Researcher: The target is a bacterial glyoxalase/bleomycin resistance protein/dioxygenase.

Target sequence: MLAILGIDHLVFRTTDLPAMLAFYRGVLGCVIERELPEEGLTQLRAGNALIDIVTCDSPLGRLGGGPPQQDGRNVDHICLLIEAMEEQTLLDYLNEQGITTEGFAKRYGAQGFGRSLYINDPEGNVVELKLAKGEP

Starting minibinder sequence: GLLTDAELDALIREFRRRALRTGVVFTYAEGMLFRFGRRMTPRMKRRFRRAVRRVHREAQRQARARQRARRQARAQGIDPDANAI

Modeller: All structures and outcomes here are computed predictions, with no binding measurements behind them.

Researcher: What does Phe34Glu do in the binder's second helix?

Modeller: It is predicted to boost binding, and this mutant becomes the current lead. Glutamate rests against target Pro18 as phenylalanine does, so that contact needs no aromatic ring. Binder Glu30 also gains a contact with target Ala22, which may contribute.

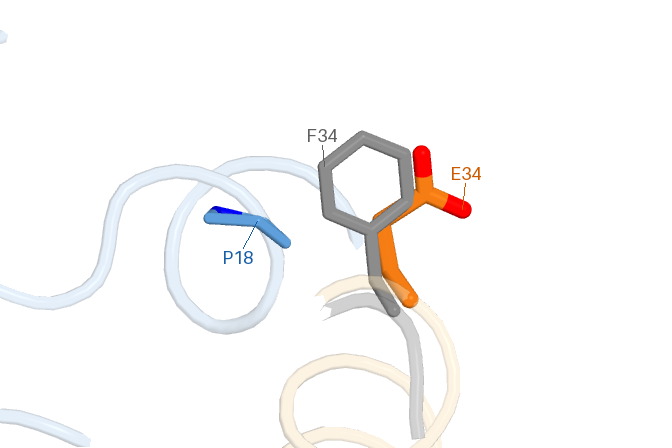
Phe34Glu beside target Pro18, with the old side chain gray, the new one orange and target residues blue. These views use one predicted model apiece and draw its polar contacts as dashes; some don't hold up in repeat predictions, and the text doesn't count them.

Researcher: And Val24Asn, in the loop before that helix?

Modeller: Predicted affinity is lower, so valine stays. Valine lies against target Asn120 and Asp121, whereas asparagine hydrogen-bonds to their backbone and touches target Phe23. Those bonds may not repay the cost of taking an amide out of water.

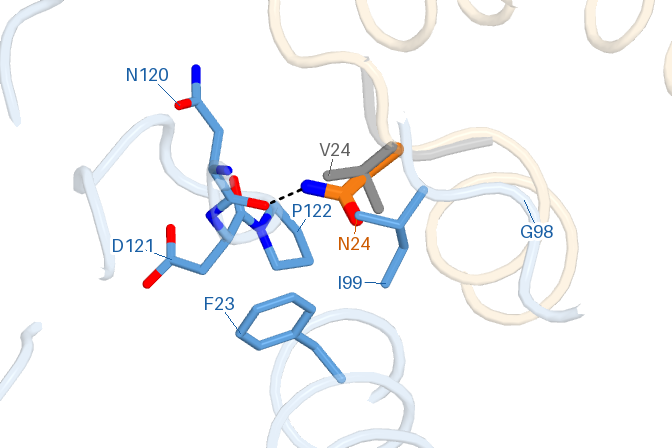
Val24Asn with target Phe23, Asn120, Asp121 and nearby residues.

Researcher: What about Arg66Asn in the third helix?

Modeller: It is predicted to be neutral, and the lead is unchanged. A salt bridge to target Glu102 becomes a hydrogen bond, which suggests an uncharged polar partner is enough here.

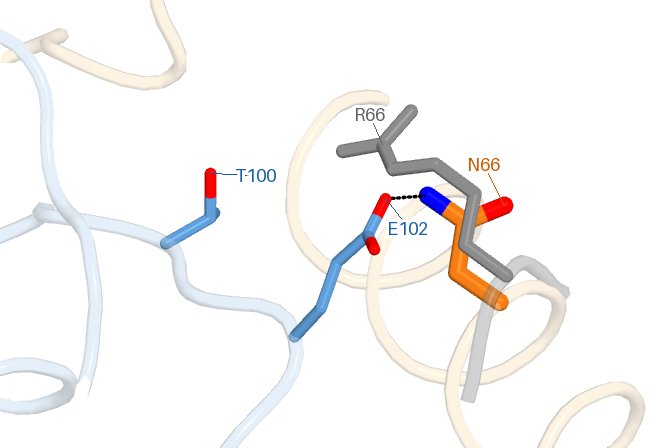
Arg66Asn near target Thr100 and Glu102.

Researcher: How does Arg35Met fare in the second helix?

Modeller: The calculation disfavors it, so arginine remains. Arginine forms a salt bridge with Asp16 in a target loop, while methionine hardly reaches that residue. Losing the charge pair is the likely cost.

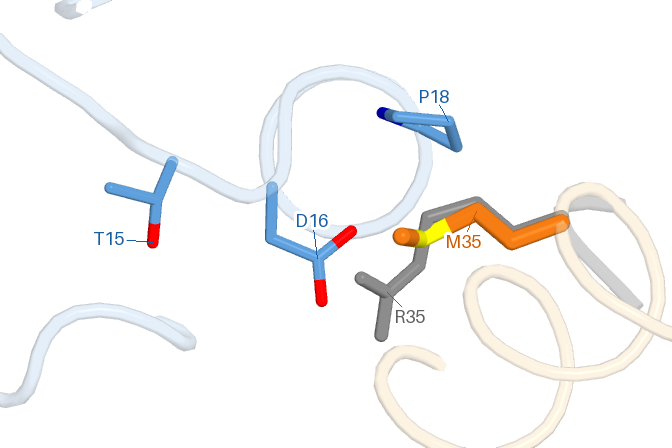
Arg35Met with target Thr15, Asp16 and Pro18.

Researcher: What happens with Gly23Gln, in the loop after the first helix?

Modeller: It is predicted to diminish binding and is dropped. The backbone-to-backbone hydrogen bond with target Thr100 survives, and glutamine adds side-chain contacts there. Binder Glu30 loses its contact with target Ala22, but the contacts give no clear explanation.

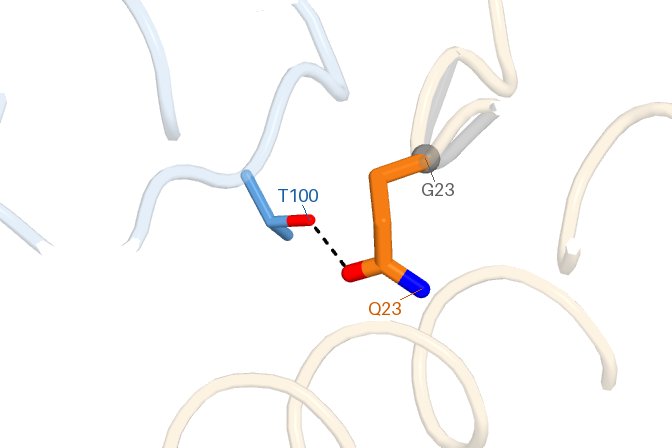
Gly23Gln beside target Thr100.

Researcher: And Tyr28Asn+Ala84Arg, in the second helix and the C-terminal tail?

Modeller: Predicted affinity is much higher, making this the current lead. Tyr28 only grazes target Asp16 and Ala19, whereas asparagine settles against target Pro122. Binder position 84 trades target Arg107 for Tyr118, whose ring offers a broad surface for a long side chain. Salt bridges also appear from binder Arg70 to target Glu102 and from binder Asp81 to target Arg107. Neither substitution can be credited alone.

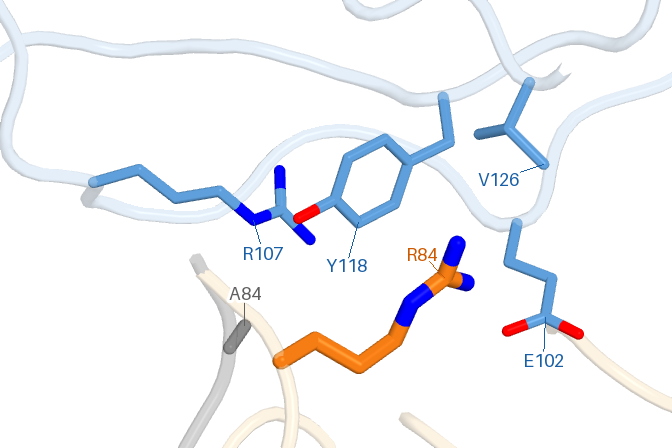
Ala84Arg with target Glu102, Arg107, Tyr118 and Val126.

Researcher: What about Gly31Lys+Ile85Met, in those same two segments?

Modeller: The pair is predicted to be strongly deleterious and is discarded. In the lead, Gly31 skims target Asp16, Pro18 and Ala19, while Ile85 leans on target His77 and makes backbone hydrogen bonds to it and Tyr118. The mutant cannot be placed reliably on the target, so its contacts are unknown. Crowding by lysine is one possible cause.

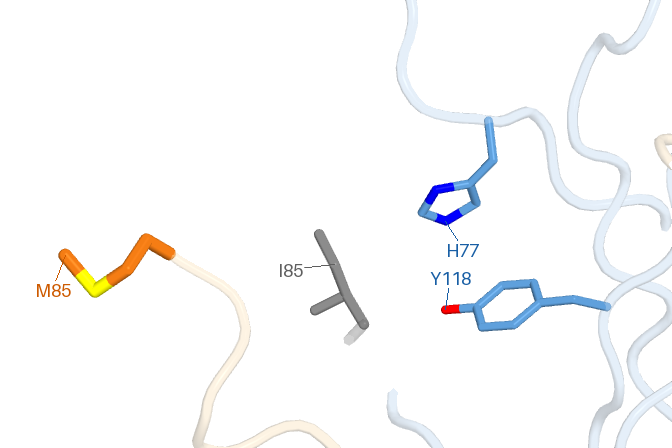
Ile85Met laid onto the earlier design's pose, with target His77 and Tyr118.

Researcher: How does Gly31Val+Arg84Ala compare with the lead?

Modeller: Predicted affinity is far lower, so the lead stands. Valine presses on target Pro18 and Ala19, and binder position 84 returns from target Tyr118 to Arg107. Binder Thr22 and Gly23 each lose a hydrogen bond, to target Asn120 and Thr100 respectively. Bulk at position 31 may shift the binder, though removing Arg84 could also be responsible.

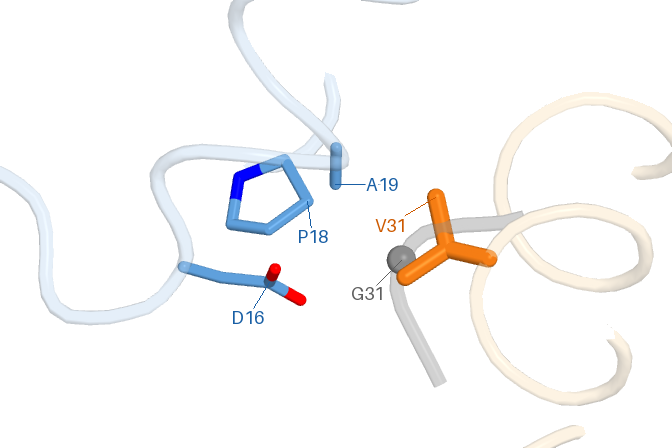
Gly31Val with target Asp16, Pro18 and Ala19.

Researcher: What does Gln60Leu do in the third helix?

Modeller: Predicted binding is about the same, and glutamine is retained. Leucine gives up the hydrogen bond to target Asn95 and scarcely meets it, so that bond seems to add little.

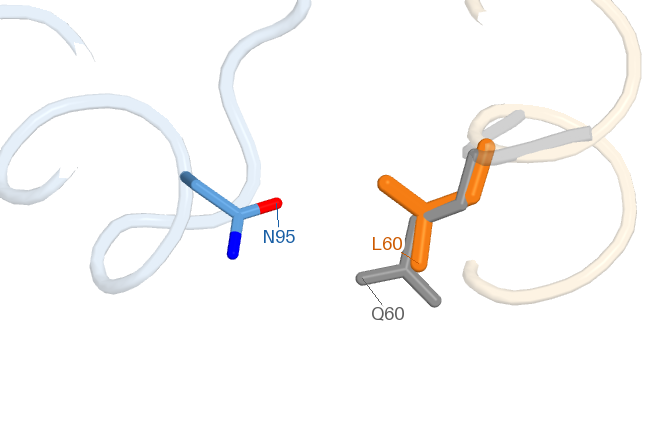
Gln60Leu beside target Asn95.

Researcher: And Thr22Ser+Gln60Ser, in the first and third helices?

Modeller: This mutant is disfavored by the calculation and set aside. Ser22 keeps the backbone hydrogen bond to target Asn120 but loses threonine's packing there. Ser60 loses the bond to target Asn95, and binder Asn28 parts from target Pro122. Since leucine is tolerated at 60, threonine's missing methyl group is a plausible cause, though it is not tested alone.

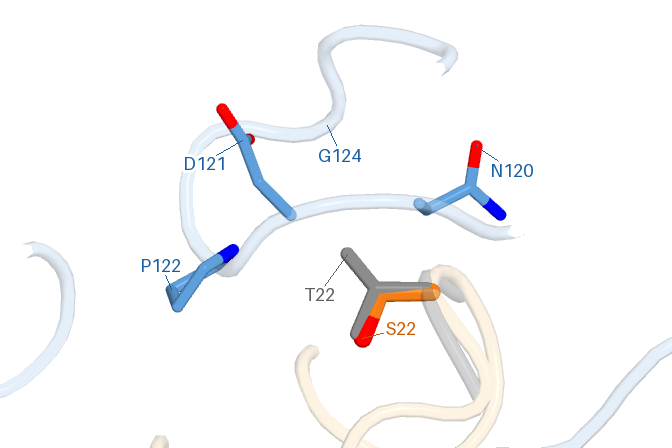
Thr22Ser with target Asn120, Asp121, Pro122 and Gly124.

Researcher: What about Phe26Asn, early in the second helix?

Modeller: It is predicted to be deleterious, so phenylalanine stays. The ring covers target Gln97 and Gly98. Asparagine touches Gln97 and hydrogen-bonds to its backbone, but this apparently cannot replace the broader cover.

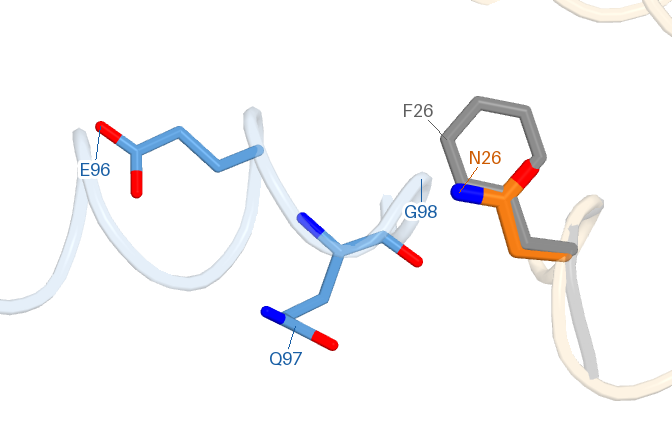
Phe26Asn with target Glu96, Gln97 and Gly98.

Researcher: And the neighboring substitutions Phe26Thr+Thr27Phe?

Modeller: They are predicted to diminish binding sharply, and neither is kept. In the lead, Phe26 lies over target Gln97 and Gly98, and Thr27 sits against Ala22 and Phe23 on a target helix. No dependable bound arrangement emerges for the mutant. Removing one ring, forcing another against that helix, or both could be responsible.

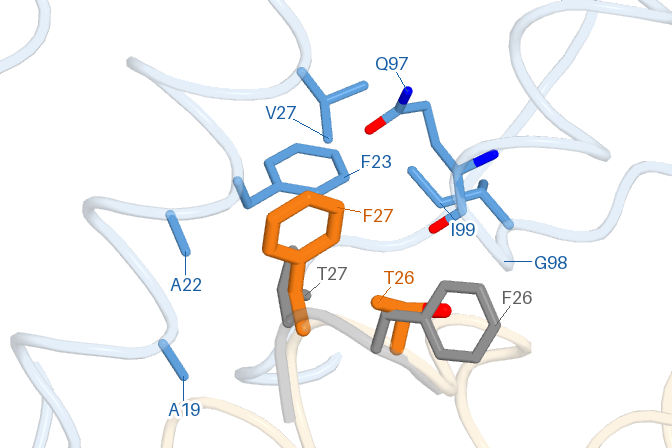
Phe26Thr+Thr27Phe with target residues including Ala22, Phe23, Gln97 and Gly98.

Researcher: How does Asn28Trp fare?

Modeller: The calculation strongly disfavors it, and asparagine remains. Tryptophan leaves target Pro122 to lie against Asp16 and Ala19, the residues that tyrosine grazes from this position. A large aromatic group may not fit where asparagine does.

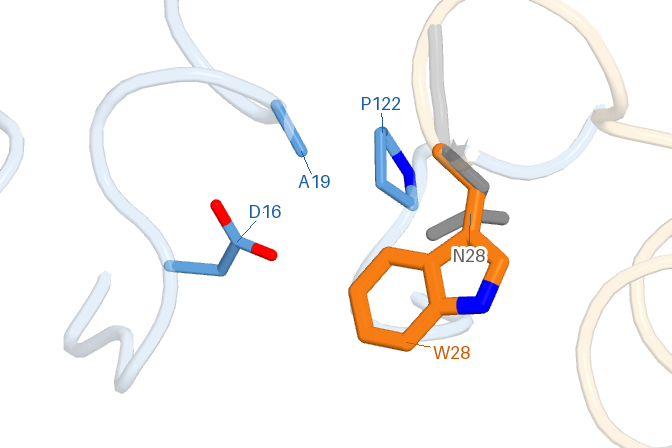
Asn28Trp with target Asp16, Ala19 and Pro122.

Researcher: What happens with Arg74Ile, late in the third helix?

Modeller: It is predicted to be neutral and is not carried forward. Neither side chain holds a lasting contact with the target. Nearby, binder Arg70 exchanges its salt bridge with target Glu102 for a hydrogen bond to the backbone of target Phe104.

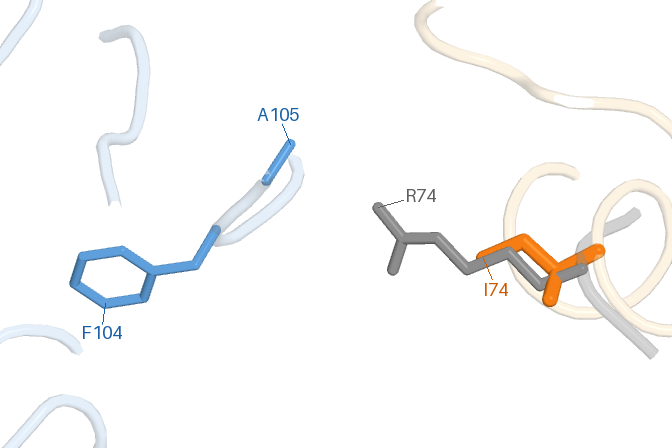
Arg74Ile with target Phe104 and Ala105.

Researcher: And Arg35Ser+Arg74Tyr?

Modeller: Predicted affinity is lower, leaving the lead in place. Serine loses arginine's packing and salt bridge with target Asp16. Binder position 74 still has no stable contact, and Arg70 makes the same exchange as with Arg74Ile. Together with Arg35Met, this points to the lost Asp16 pairing as the probable cause.

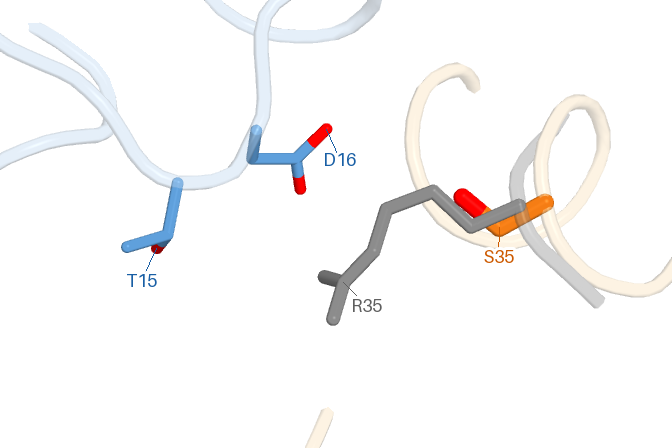
Arg35Ser with target Thr15 and Asp16.

Researcher: What does Gly23Arg do?

Modeller: Predicted affinity is essentially unchanged, so glycine stays. Arginine preserves the backbone pairing with target Thr100 and adds a salt bridge to target Glu102. Meanwhile, binder Val24 moves from target Asn120 and Asp121 to Ile99. The new charge pair, which glutamine cannot make, may offset a cost of replacing glycine.

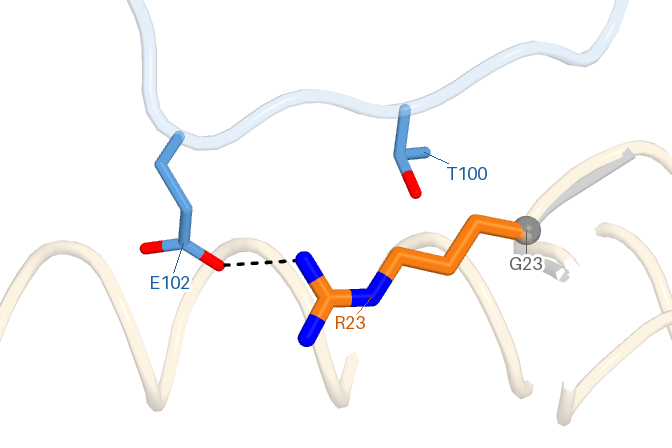
Gly23Arg with target Thr100 and Glu102.

Researcher: What about Thr27Ala in the second helix?

Modeller: It is predicted to be beneficial and joins the current lead. Alanine meets target Ala22 and Phe23 just as threonine does, so the contacts alone do not explain the gain. Alanine generally favors helices, and it may suit this nonpolar patch better than a branched side chain bearing a hydroxyl.

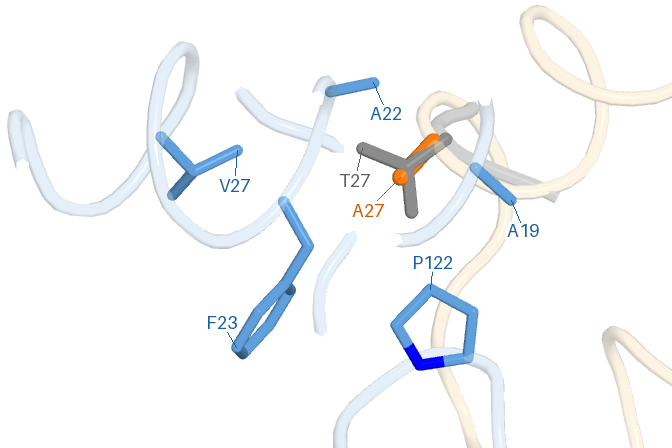
Thr27Ala with target Ala19, Ala22, Phe23, Val27 and Pro122.

Researcher: Which design ranks highest overall?

Modeller: The one carrying Thr27Ala+Tyr28Asn+Phe34Glu+Ala84Arg, whose predicted binding is far better than the starting design's.

Its sequence: GLLTDAELDALIREFRRRALRTGVVFANAEGMLERFGRRMTPRMKRRFRRAVRRVHREAQRQARARQRARRQARAQGIDPDANRI

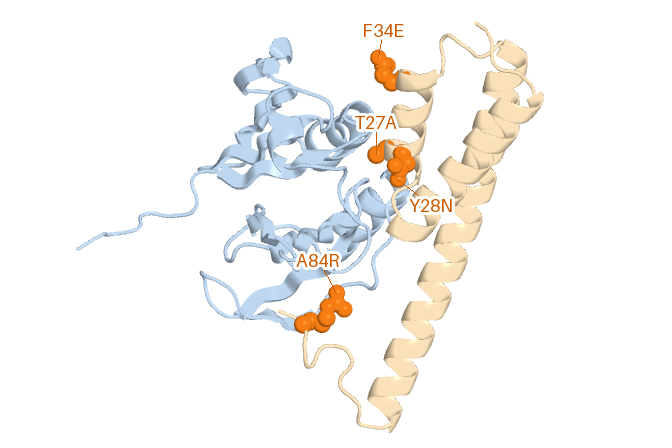
The whole final complex, with the target pale blue, the binder pale orange and side chains that differ from the start as orange spheres.

Researcher: What does this target want from a binder?

Modeller: The predictions favor a close fit along binder positions 22 to 28. The backbones of Thr22, Gly23 and Val25 hydrogen-bond to target Asn120, Thr100 and Gly98 respectively. The preferred side chains are nonpolar valine at 24, an aromatic ring at 26 over target Gln97 and Gly98, small alanine at 27 against target Ala22 and Phe23, and compact asparagine at 28 beside target Pro122.

Farther along the binder, they favor glutamate over phenylalanine at 34 and a positive charge at 35 for target Asp16. The best design's tail sets Asp81, Arg84 and Ile85 against target Arg107, Tyr118 and His77, though their separate contributions are unresolved. Binder positions 60, 66 and 74 each tolerate the single substitution tried.

The predictions argue against asparagine at 24 or 26 despite its added hydrogen bonds, glutamine at 23, tryptophan at 28, and removing the charge at 35. Added bulk at 27 or 31 also looks risky, although that evidence comes only from paired substitutions.